Nanobody variants against a bacterial SUI1 domain-containing protein

The starting design is a nanobody that sits against a bacterial SUI1 domain-containing protein, using all three CDR loops and part of its framework. Every structure and binding outcome here comes from computation, and none from experiment.

Target: MSDRPVYSTDPDWGKPGTPRQPEPVRLCFARGAKGSGVTRMERLVMHPTHKDRMLSALKKHLGCGGTLKDGSFEFQGDHRDKLEKYLLGQGYKVRRVGG

Starting design: QVQLQESGGGLVQPGGSLRLSCAASGFNFSNFIMYWVRQAPEKGLEWVSTIIQFIDVSKYKDSVKGRFTVSRDNAKNTLYLQMNSLKPEDAAQYYCARLVVSRDNTERYLLRGQGTQVTVSS

Predicted structure:
């Protein structure tokens, strides 16, 4: 880990990539048979075209199938750790819910 | 461990050009928003540029638009800042940085490297 953290002195200058969210992005895992299941990523606020780009990037990053369903993402398998790290790296606040 | 190492600074005359590099390691570089920030004597930390990979967006402080270009090479884990038409007011220590949001969502900050010095003198 770098030992040189710097806190922003301009509350808006880092935010062009930091989305304006009324709530944290929600991550949950719905279990299925034989240890299968889907990870849902909900309440992400962005333009639909940006969601399509994010879906494509995440399917590649996770190496799994995934879809957009009513504005929420679903991914095959349990990817909560990787998705949380990705979302934090993109500037979102994240809350794990359910499981 | 996360490391960011800037290079490419130096002394140039007004109107000159420099290309800064930032070598990244210890994290999945392509998944993070990256920044260039700078600090001049007696000034606070100043935002220069932001690059967001998945929406292909680059943004700039107004005073550097048209003169500076941020780019990244994810295969080399490297961030770049091409600085043209340099002015005395651009002289500063330049840092690359990545955004961090803490897991409990209570802190939001930039992690930066050691910086590289850009000096512009006639």
């Amino acid at each position: 880990m770098s030992d040189r953290p710097v806190y922003s002195t301009d509350p808006d200058w880092g935010k062009p990539g930091t989305p304006r969210q009324p709530e944290p992005v929600r991550l949950c895992f719905a279990r299925g048979a034989k240890g299968s299941g889907v990870t849902r990523m909900e309440r992400l606020v962005m333009h639909p075209t940006h969601k399509d780009r994010m879906l494509s990037a995440l399917k590649k990053h996770l190496g799994c199938g995934g879809t957009l369903k009513d504005g929420s993402f679903e991914f095959q398998g349990d990817h909560r750790d990787k998705l949380e790290k990705y979302l934090l790296g993109q500037g979102y606040k994240v809350r794990r819910v359910g499981g | 461990q996360v490391q960011l190492q800037e290079s490419g600074g130096g002394l140039v005359q007004p109107g000159g050009s420099l290309r800064l590099s930032c070598a990244a390691s210890g994290f999945n570089f392509s998944n993070f928003i990256m920044y260039w920030v700078r600090q001049a004597p007696e000034k606070g930390l100043e935002w220069v540029s932001t690059i967001i990979q998945f929406i292909d967006v680059s943004k700039y402080k107004d005073s550097v638009k048209g003169r500076f270009t941020v780019s990244r090479d994810n295969a080399k884990n490297t961030l770049y800042l091409q600085m043209n038409s340099l002015k005395p007011e651009d002289a500063a220590q330049y840092y690359c940085a990545r955004l961090v949001v803490s897991r409990d969502n209570t802190e939001r900050y930039l992690l930066r490297g050691q910086g590289t010095q850009v000096t512009v003198s006639s």

Numbering runs sequentially along each chain, with no antibody scheme. In CDR1, N31, F32 and I33 meet the target helix carrying Y86, G89 and Q90. In CDR2, F54 and I55 lie against the target helix carrying H50, R53 and M54. CDR3 forms a salt bridge from R103 to target E84 and runs alongside the target's N-terminal loop, where L110 and framework W47 touch target W13. This design is the first reference, and any variant that improves on the reference replaces it.

1. What happens with F32→Y + N105→T, which adds a hydroxyl in CDR1 and swaps a polar side chain in CDR3? Result: The variant is predicted to bind more tightly, and both edits carry forward. Y32 rests on target G89 as phenylalanine does, while T105 gives up the contact with target K93 and the hydrogen bond to the backbone of target V94. Elsewhere, binder R103 and E107 settle against target E84 and Y7, respectively. Neither edit can be credited alone.

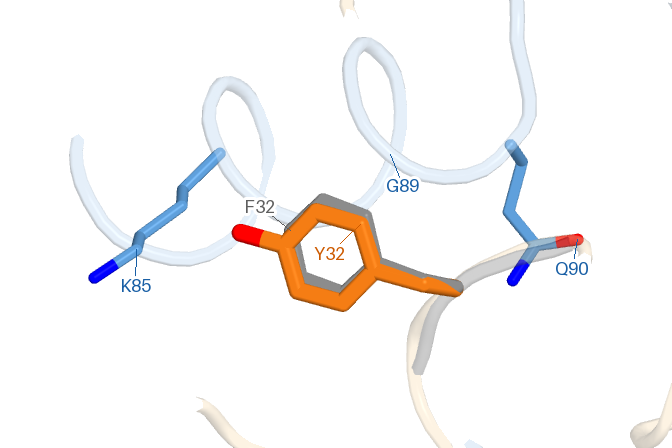
F32→Y is shown near target K85, G89 and Q90, with the old side chain gray, the new one orange and target residues blue. Throughout, dashed lines are the polar contacts of just the one model drawn; the text counts only contacts that most of the models share.

2. How does F54→L fare, trading a CDR2 ring for a branched chain? Result: Computed binding goes up, and L54 joins the reference. Phenylalanine touches target M46, M54 and Q90, whereas leucine lies against target R53 and M54. Leucine may fit this helix face better while staying hydrophobic enough for methionine and the arginine's hydrocarbon stem.

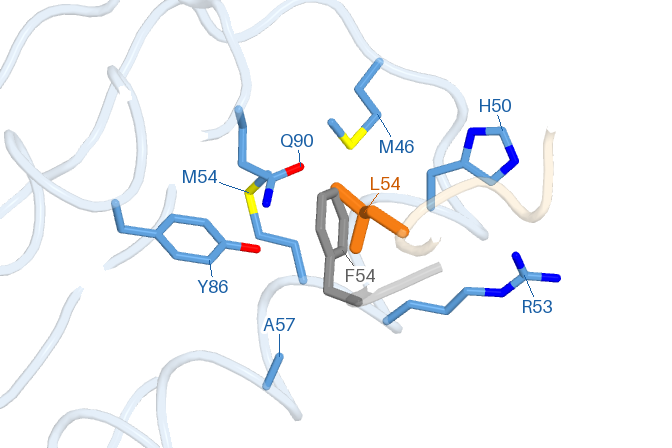
F54→L is shown with target M46, R53, M54 and Q90.

3. What about Y35→M + L54→E, removing a CDR1 ring and adding an acid to CDR2? Result: The pair is predicted to destabilize the complex, so the reference stands. Position 35 only grazes the target in either form. E54 leaves target R53 and M54 for A57 and Y86. Placing a charge on a partly hydrophobic surface may be costly, though the edits cannot be separated.

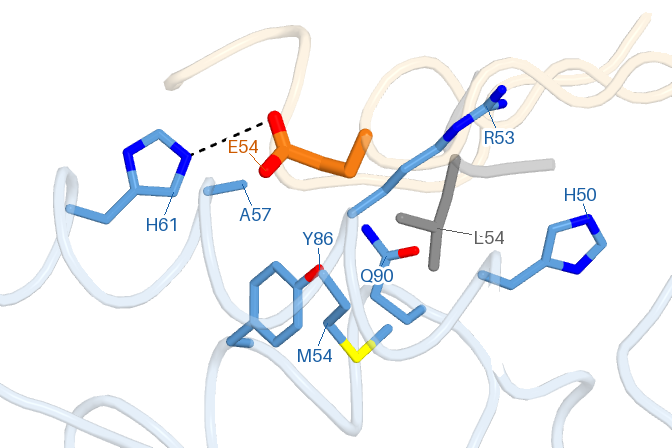
L54→E appears among target R53, M54, A57 and Y86.

4. Suppose both loops get smaller side chains, with Y32→T + L54→A? Result: This variant is predicted to bind more weakly and is set aside. T32 only skims target G89, and A54 scarcely reaches target R53 and M54. Lost packing at either site could explain the decline, which comes despite a new salt bridge from binder R98 to target D3.

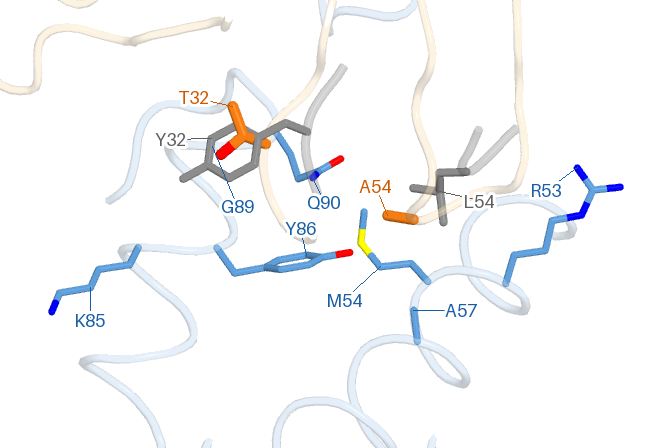
Y32→T and L54→A are drawn with target R53, M54, G89 and Q90.

5. Does moving a side-chain branch matter, as in the CDR3 edit L110→I? Result: Computed binding is about the same, and the reference keeps leucine. Isoleucine preserves the backbone hydrogen bond with target V6 and the contact with target W13. It adds packing against V6, perhaps offset by CDR3 contacts lost at target G91 and K93.

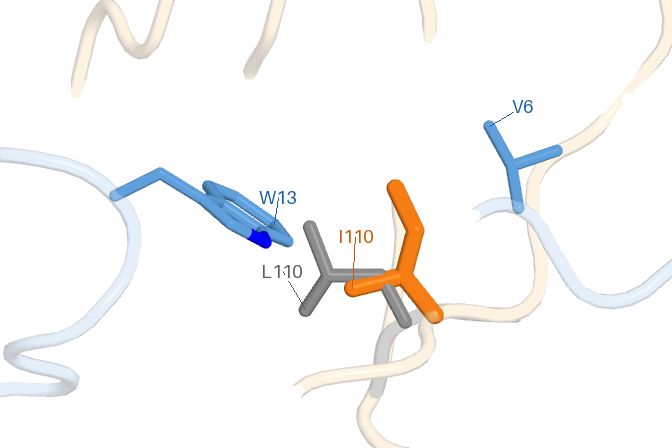
L110→I appears beside target V6 and W13.

6. What does a charge reversal in CDR2, K59→E, do? Result: Computed binding goes down, so K59 stays. Lysine leans on target P16, while glutamate hardly reaches that proline or the neighboring G17. No salt bridge is involved at this position, so lysine's long hydrocarbon stem may be what counts. CDR3 also loses packing at target G91 and K93.

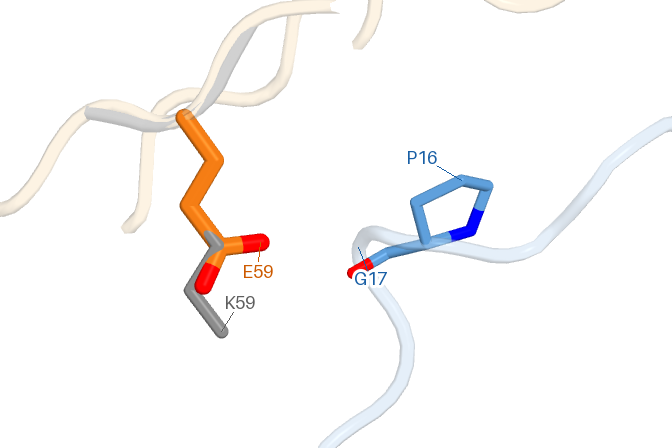
K59→E is shown near target P16 and G17, with the old binder laid onto the new pose.

7. What if T106→G removes a CDR3 side chain altogether? Result: The edit is predicted to stabilize the complex and enters the reference. Threonine presses against target K93, which glycine merely brushes. Binder R108 also no longer sits close to that lysine, so a more flexible loop may be easing repulsion between positive charges. The same separation occurs in variants that fare worse, however, so it does not guarantee a gain.

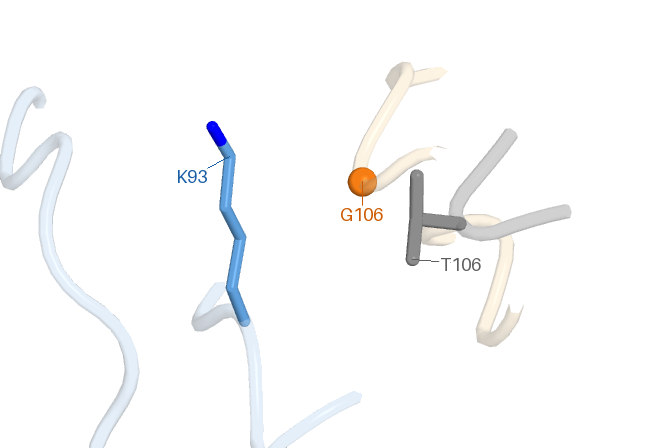
T106→G is drawn beside target K93.

8. How does the complex respond to L99→A, a truncation near the base of CDR3? Result: The nanobody is predicted to bind more weakly, and L99 is retained. Leucine reaches target T18, but alanine makes no lasting contact. The longer hydrophobic chain probably fills space against this target loop that a methyl group leaves empty.

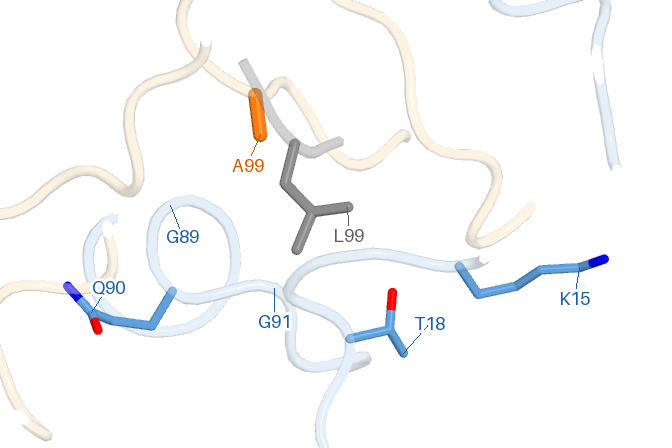
L99→A appears with target K15, T18 and G89 through G91.

9. What follows when L110→D puts an acid in place of a CDR3 leucine? Result: Computed binding is essentially unchanged, as is the reference. Aspartate lies against target W13 just as leucine does, although binder W47 loses its contact with that ring. The contacts do not explain why the charge is tolerated.

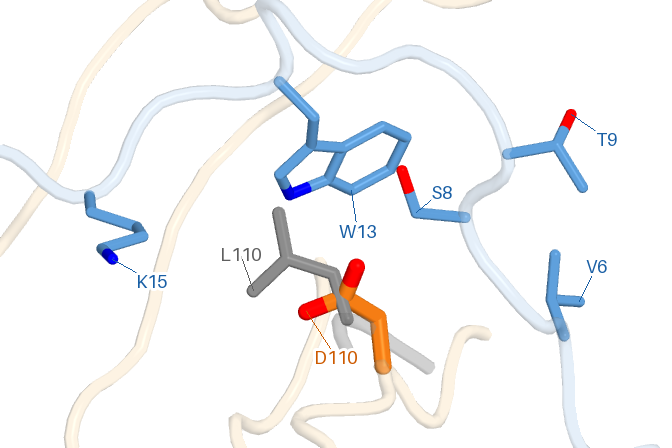
L110→D is shown with target V6, S8, W13 and K15.

10. Where does I33→R lead, bringing a long, positive side chain into CDR1? Result: It is predicted to destabilize the complex, so I33 remains. Arginine keeps the backbone hydrogen bond with target G89 and the packing against Q90. It also reaches target P19 and donates hydrogen bonds to the backbones of target G17 and Q90. These additions may not repay the cost of stripping water from a charged group.

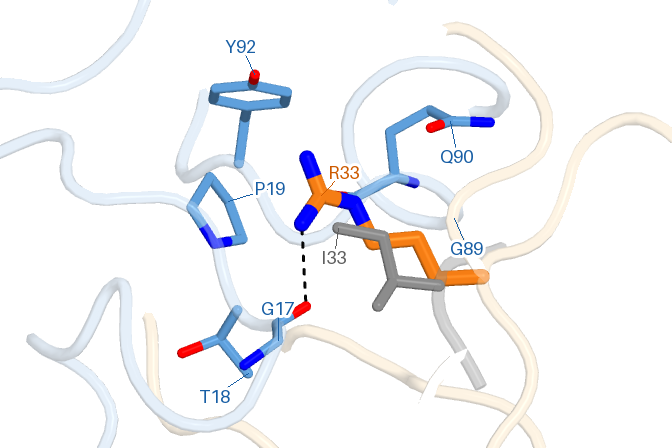
I33→R is drawn among target G17, P19, G89 and Q90.

11. What comes of Y32→L, an aromatic-to-aliphatic swap in CDR1? Result: Computed binding goes down sharply, and tyrosine stays. Y32 covers target G89, but the leucine variant cannot be placed reliably on the target, so its contacts are unknown. Glycine leaves a flat patch on a helix, which plausibly suits a ring better than a branched chain.

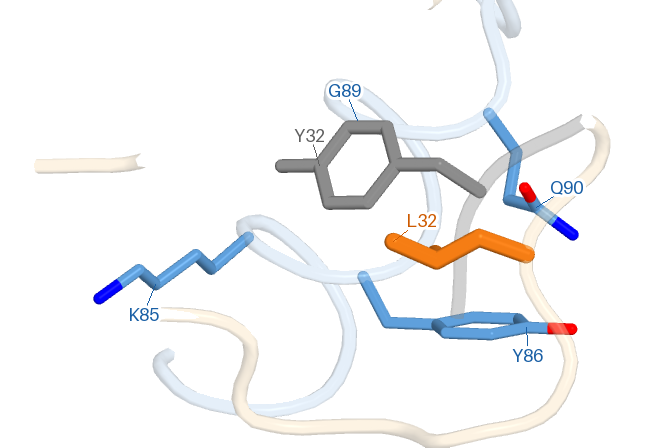
Y32→L appears with target K85, Y86, G89 and Q90.

12. And a flexible amide at the same position, Y32→Q? Result: The variant is predicted to bind more weakly and is not kept. Glutamine hydrogen-bonds to the backbone of target G89 in place of tyrosine's packing. That polar link seems to be worth less than a broad surface laid over the glycine.

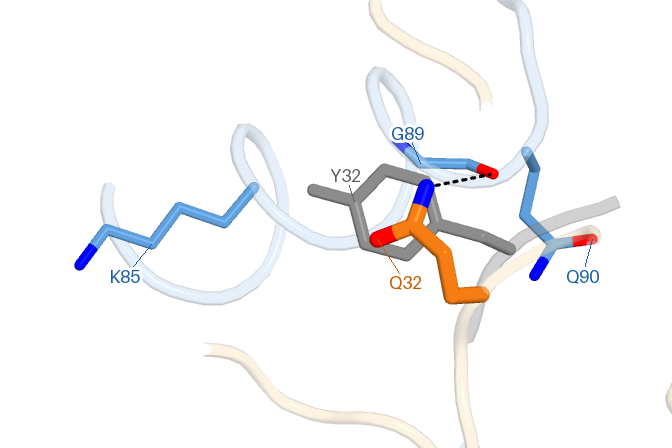
Y32→Q is shown near target K85, G89 and Q90.

13. What is the effect of reversing a CDR3 charge with R108→E? Result: Computed binding goes down, leaving R108 in place. Arginine donates hydrogen bonds to the backbones of target P19 and G91, whereas glutamate is shorter, cannot donate them and only grazes G91. Those bonds apparently outweigh any repulsion between the arginine and nearby target R20.

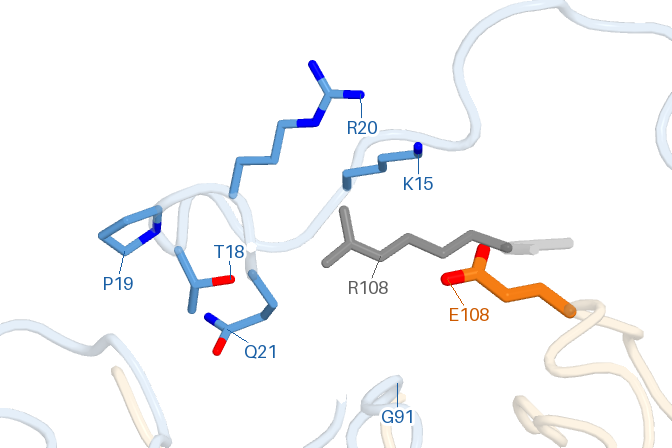
R108→E is drawn with target T18, P19, R20 and G91.

14. How does a smaller, more polar ring do in CDR1, with Y32→H? Result: Predicted binding holds about level, and the reference keeps Y32. Histidine covers target G89 as tyrosine does, and binder R103 picks up contact with target L88. Set beside leucine and glutamine, this suggests that a flat ring is the important feature.

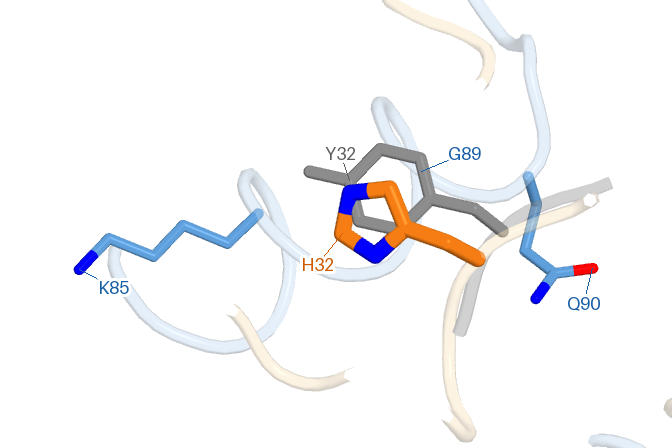
Y32→H appears beside target K85, G89 and Q90.

15. What about shortening the neighboring CDR1 residue, N31→S? Result: There is little change in computed binding, and N31 stays. Serine loses the hydrogen bond to target H61 but still touches target Y86, and its backbone still bonds to target Q90. The H61 bond therefore appears to contribute little, perhaps because water can replace it.

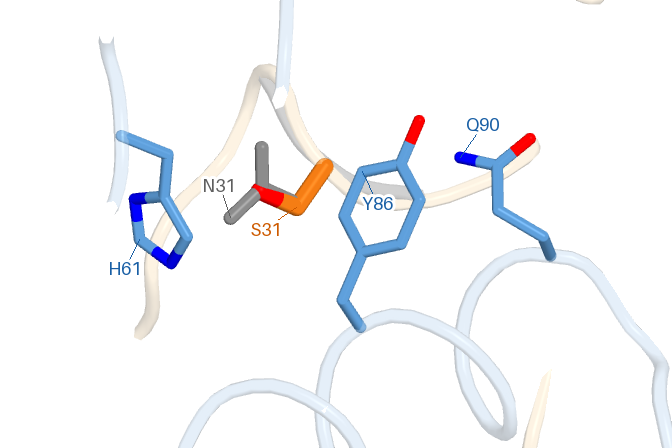
N31→S is shown with target H61, Y86 and Q90.

16. What happens when Y32→G + T50→P alters backbone freedom in CDR1 and CDR2? Result: The pair is predicted to destabilize the complex greatly and is dropped. In the reference, Y32 covers target G89 and T50 hydrogen-bonds to the backbone of target P16. The variant's placement is too uncertain to read contacts from. Losing the ring, losing the hydroxyl or straining the backbone with proline could each contribute.

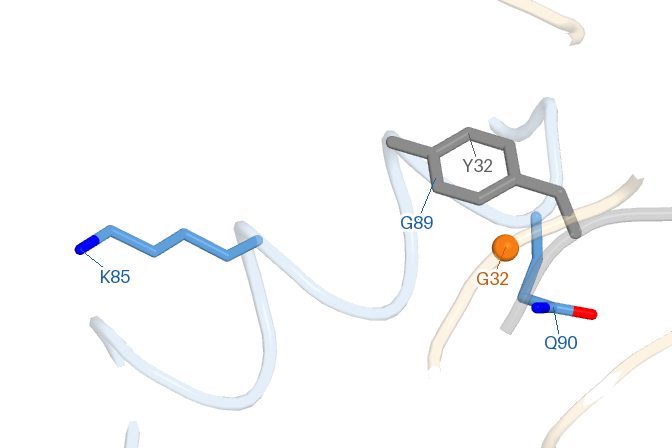
Y32→G is drawn near target K85, G89 and Q90.

17. How does a shorter, branched side chain fare in CDR3, with L110→V? Result: This variant is predicted to bind more tightly and becomes the reference. Valine keeps leucine's contact with target W13, adds target K15 and pairs its backbone with that of target S8. Binder Y35 gains a hydrogen bond to the K15 backbone, and binder R108 one to target T18. Since isoleucine and aspartate bring no gain, compactness and branching near the backbone may together let the target loop settle closer.

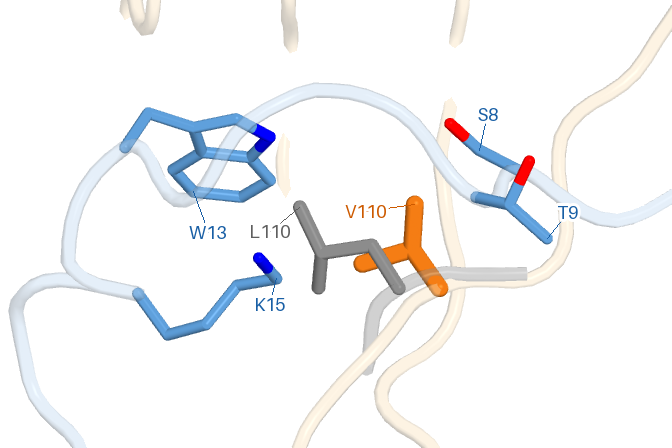
L110→V appears among target S8, T9, W13 and K15.

18. What does I33→R + L111→Y do, enlarging side chains in CDR1 and CDR3? Result: Computed binding goes down steeply, and neither edit is kept. R33 makes the same contacts as in variant 10, plus a hydrogen bond to target Y92. Y111 touches target P5 instead of V6 and Y7, and binder Y35 loses its hydrogen bonds to the backbones of target K15 and P16. Arginine is unfavorable alone in an earlier reference and probably contributes, but each edit's share is unknown.

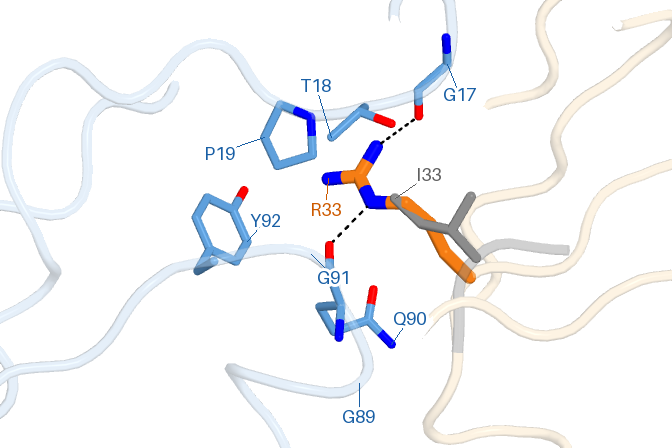
I33→R is shown with target G17, P19, Q90 and Y92.

The best design overall is variant 17, which carries F32→Y + F54→L + N105→T + T106→G + L110→V. It is predicted to bind far more tightly than the start, and its interface is modelled with confidence.

Final design: QVQLQESGGGLVQPGGSLRLSCAASGFNFSNYIMYWVRQAPEKGLEWVSTIIQLIDVSKYKDSVKGRFTVSRDNAKNTLYLQMNSLKPEDAAQYYCARLVVSRDTGERYVLRGQGTQVTVSS

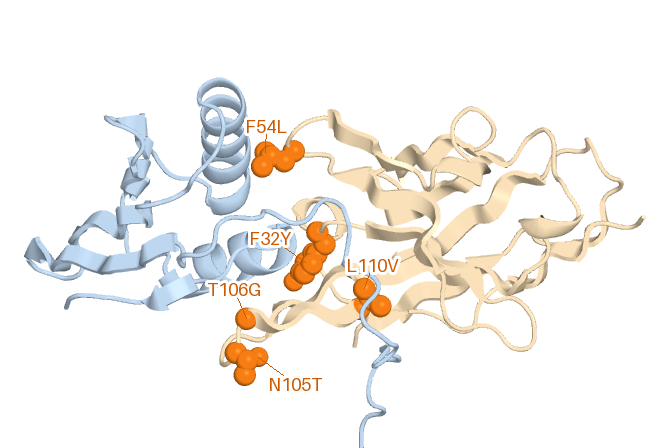
The whole final complex is shown with the target pale blue, the binder pale orange and side chains that differ from the start as orange spheres.

So what does this target want from a binder? On its helices, the predictions favor a flat ring at binder position 32 over target G89, with tyrosine and histidine about equal. They also favor I33 beside target Q90, and leucine over phenylalanine at position 54, against target R53 and M54. Binder R103 retains its salt bridge to target E84, though no variant tests it.

Along the target's N-terminal loop, the predictions favor a compact valine at binder position 110 beside target W13, L99 reaching target T18, and lysine over glutamate at position 59. They also favor R108 as a donor to the target backbone, with glycine nearby at position 106. Position 31 accepts serine as well as asparagine.

The predictions argue against ringless side chains at binder position 32, arginine at 33, alanine at 99 and glutamate at 59 or 108. Glutamate or alanine at 54, methionine at 35, proline at 50 and tyrosine at 111 are suspect, but appear only in paired edits. Overall, they favor side chains shaped to the local surface over ones that simply add hydrogen bonds.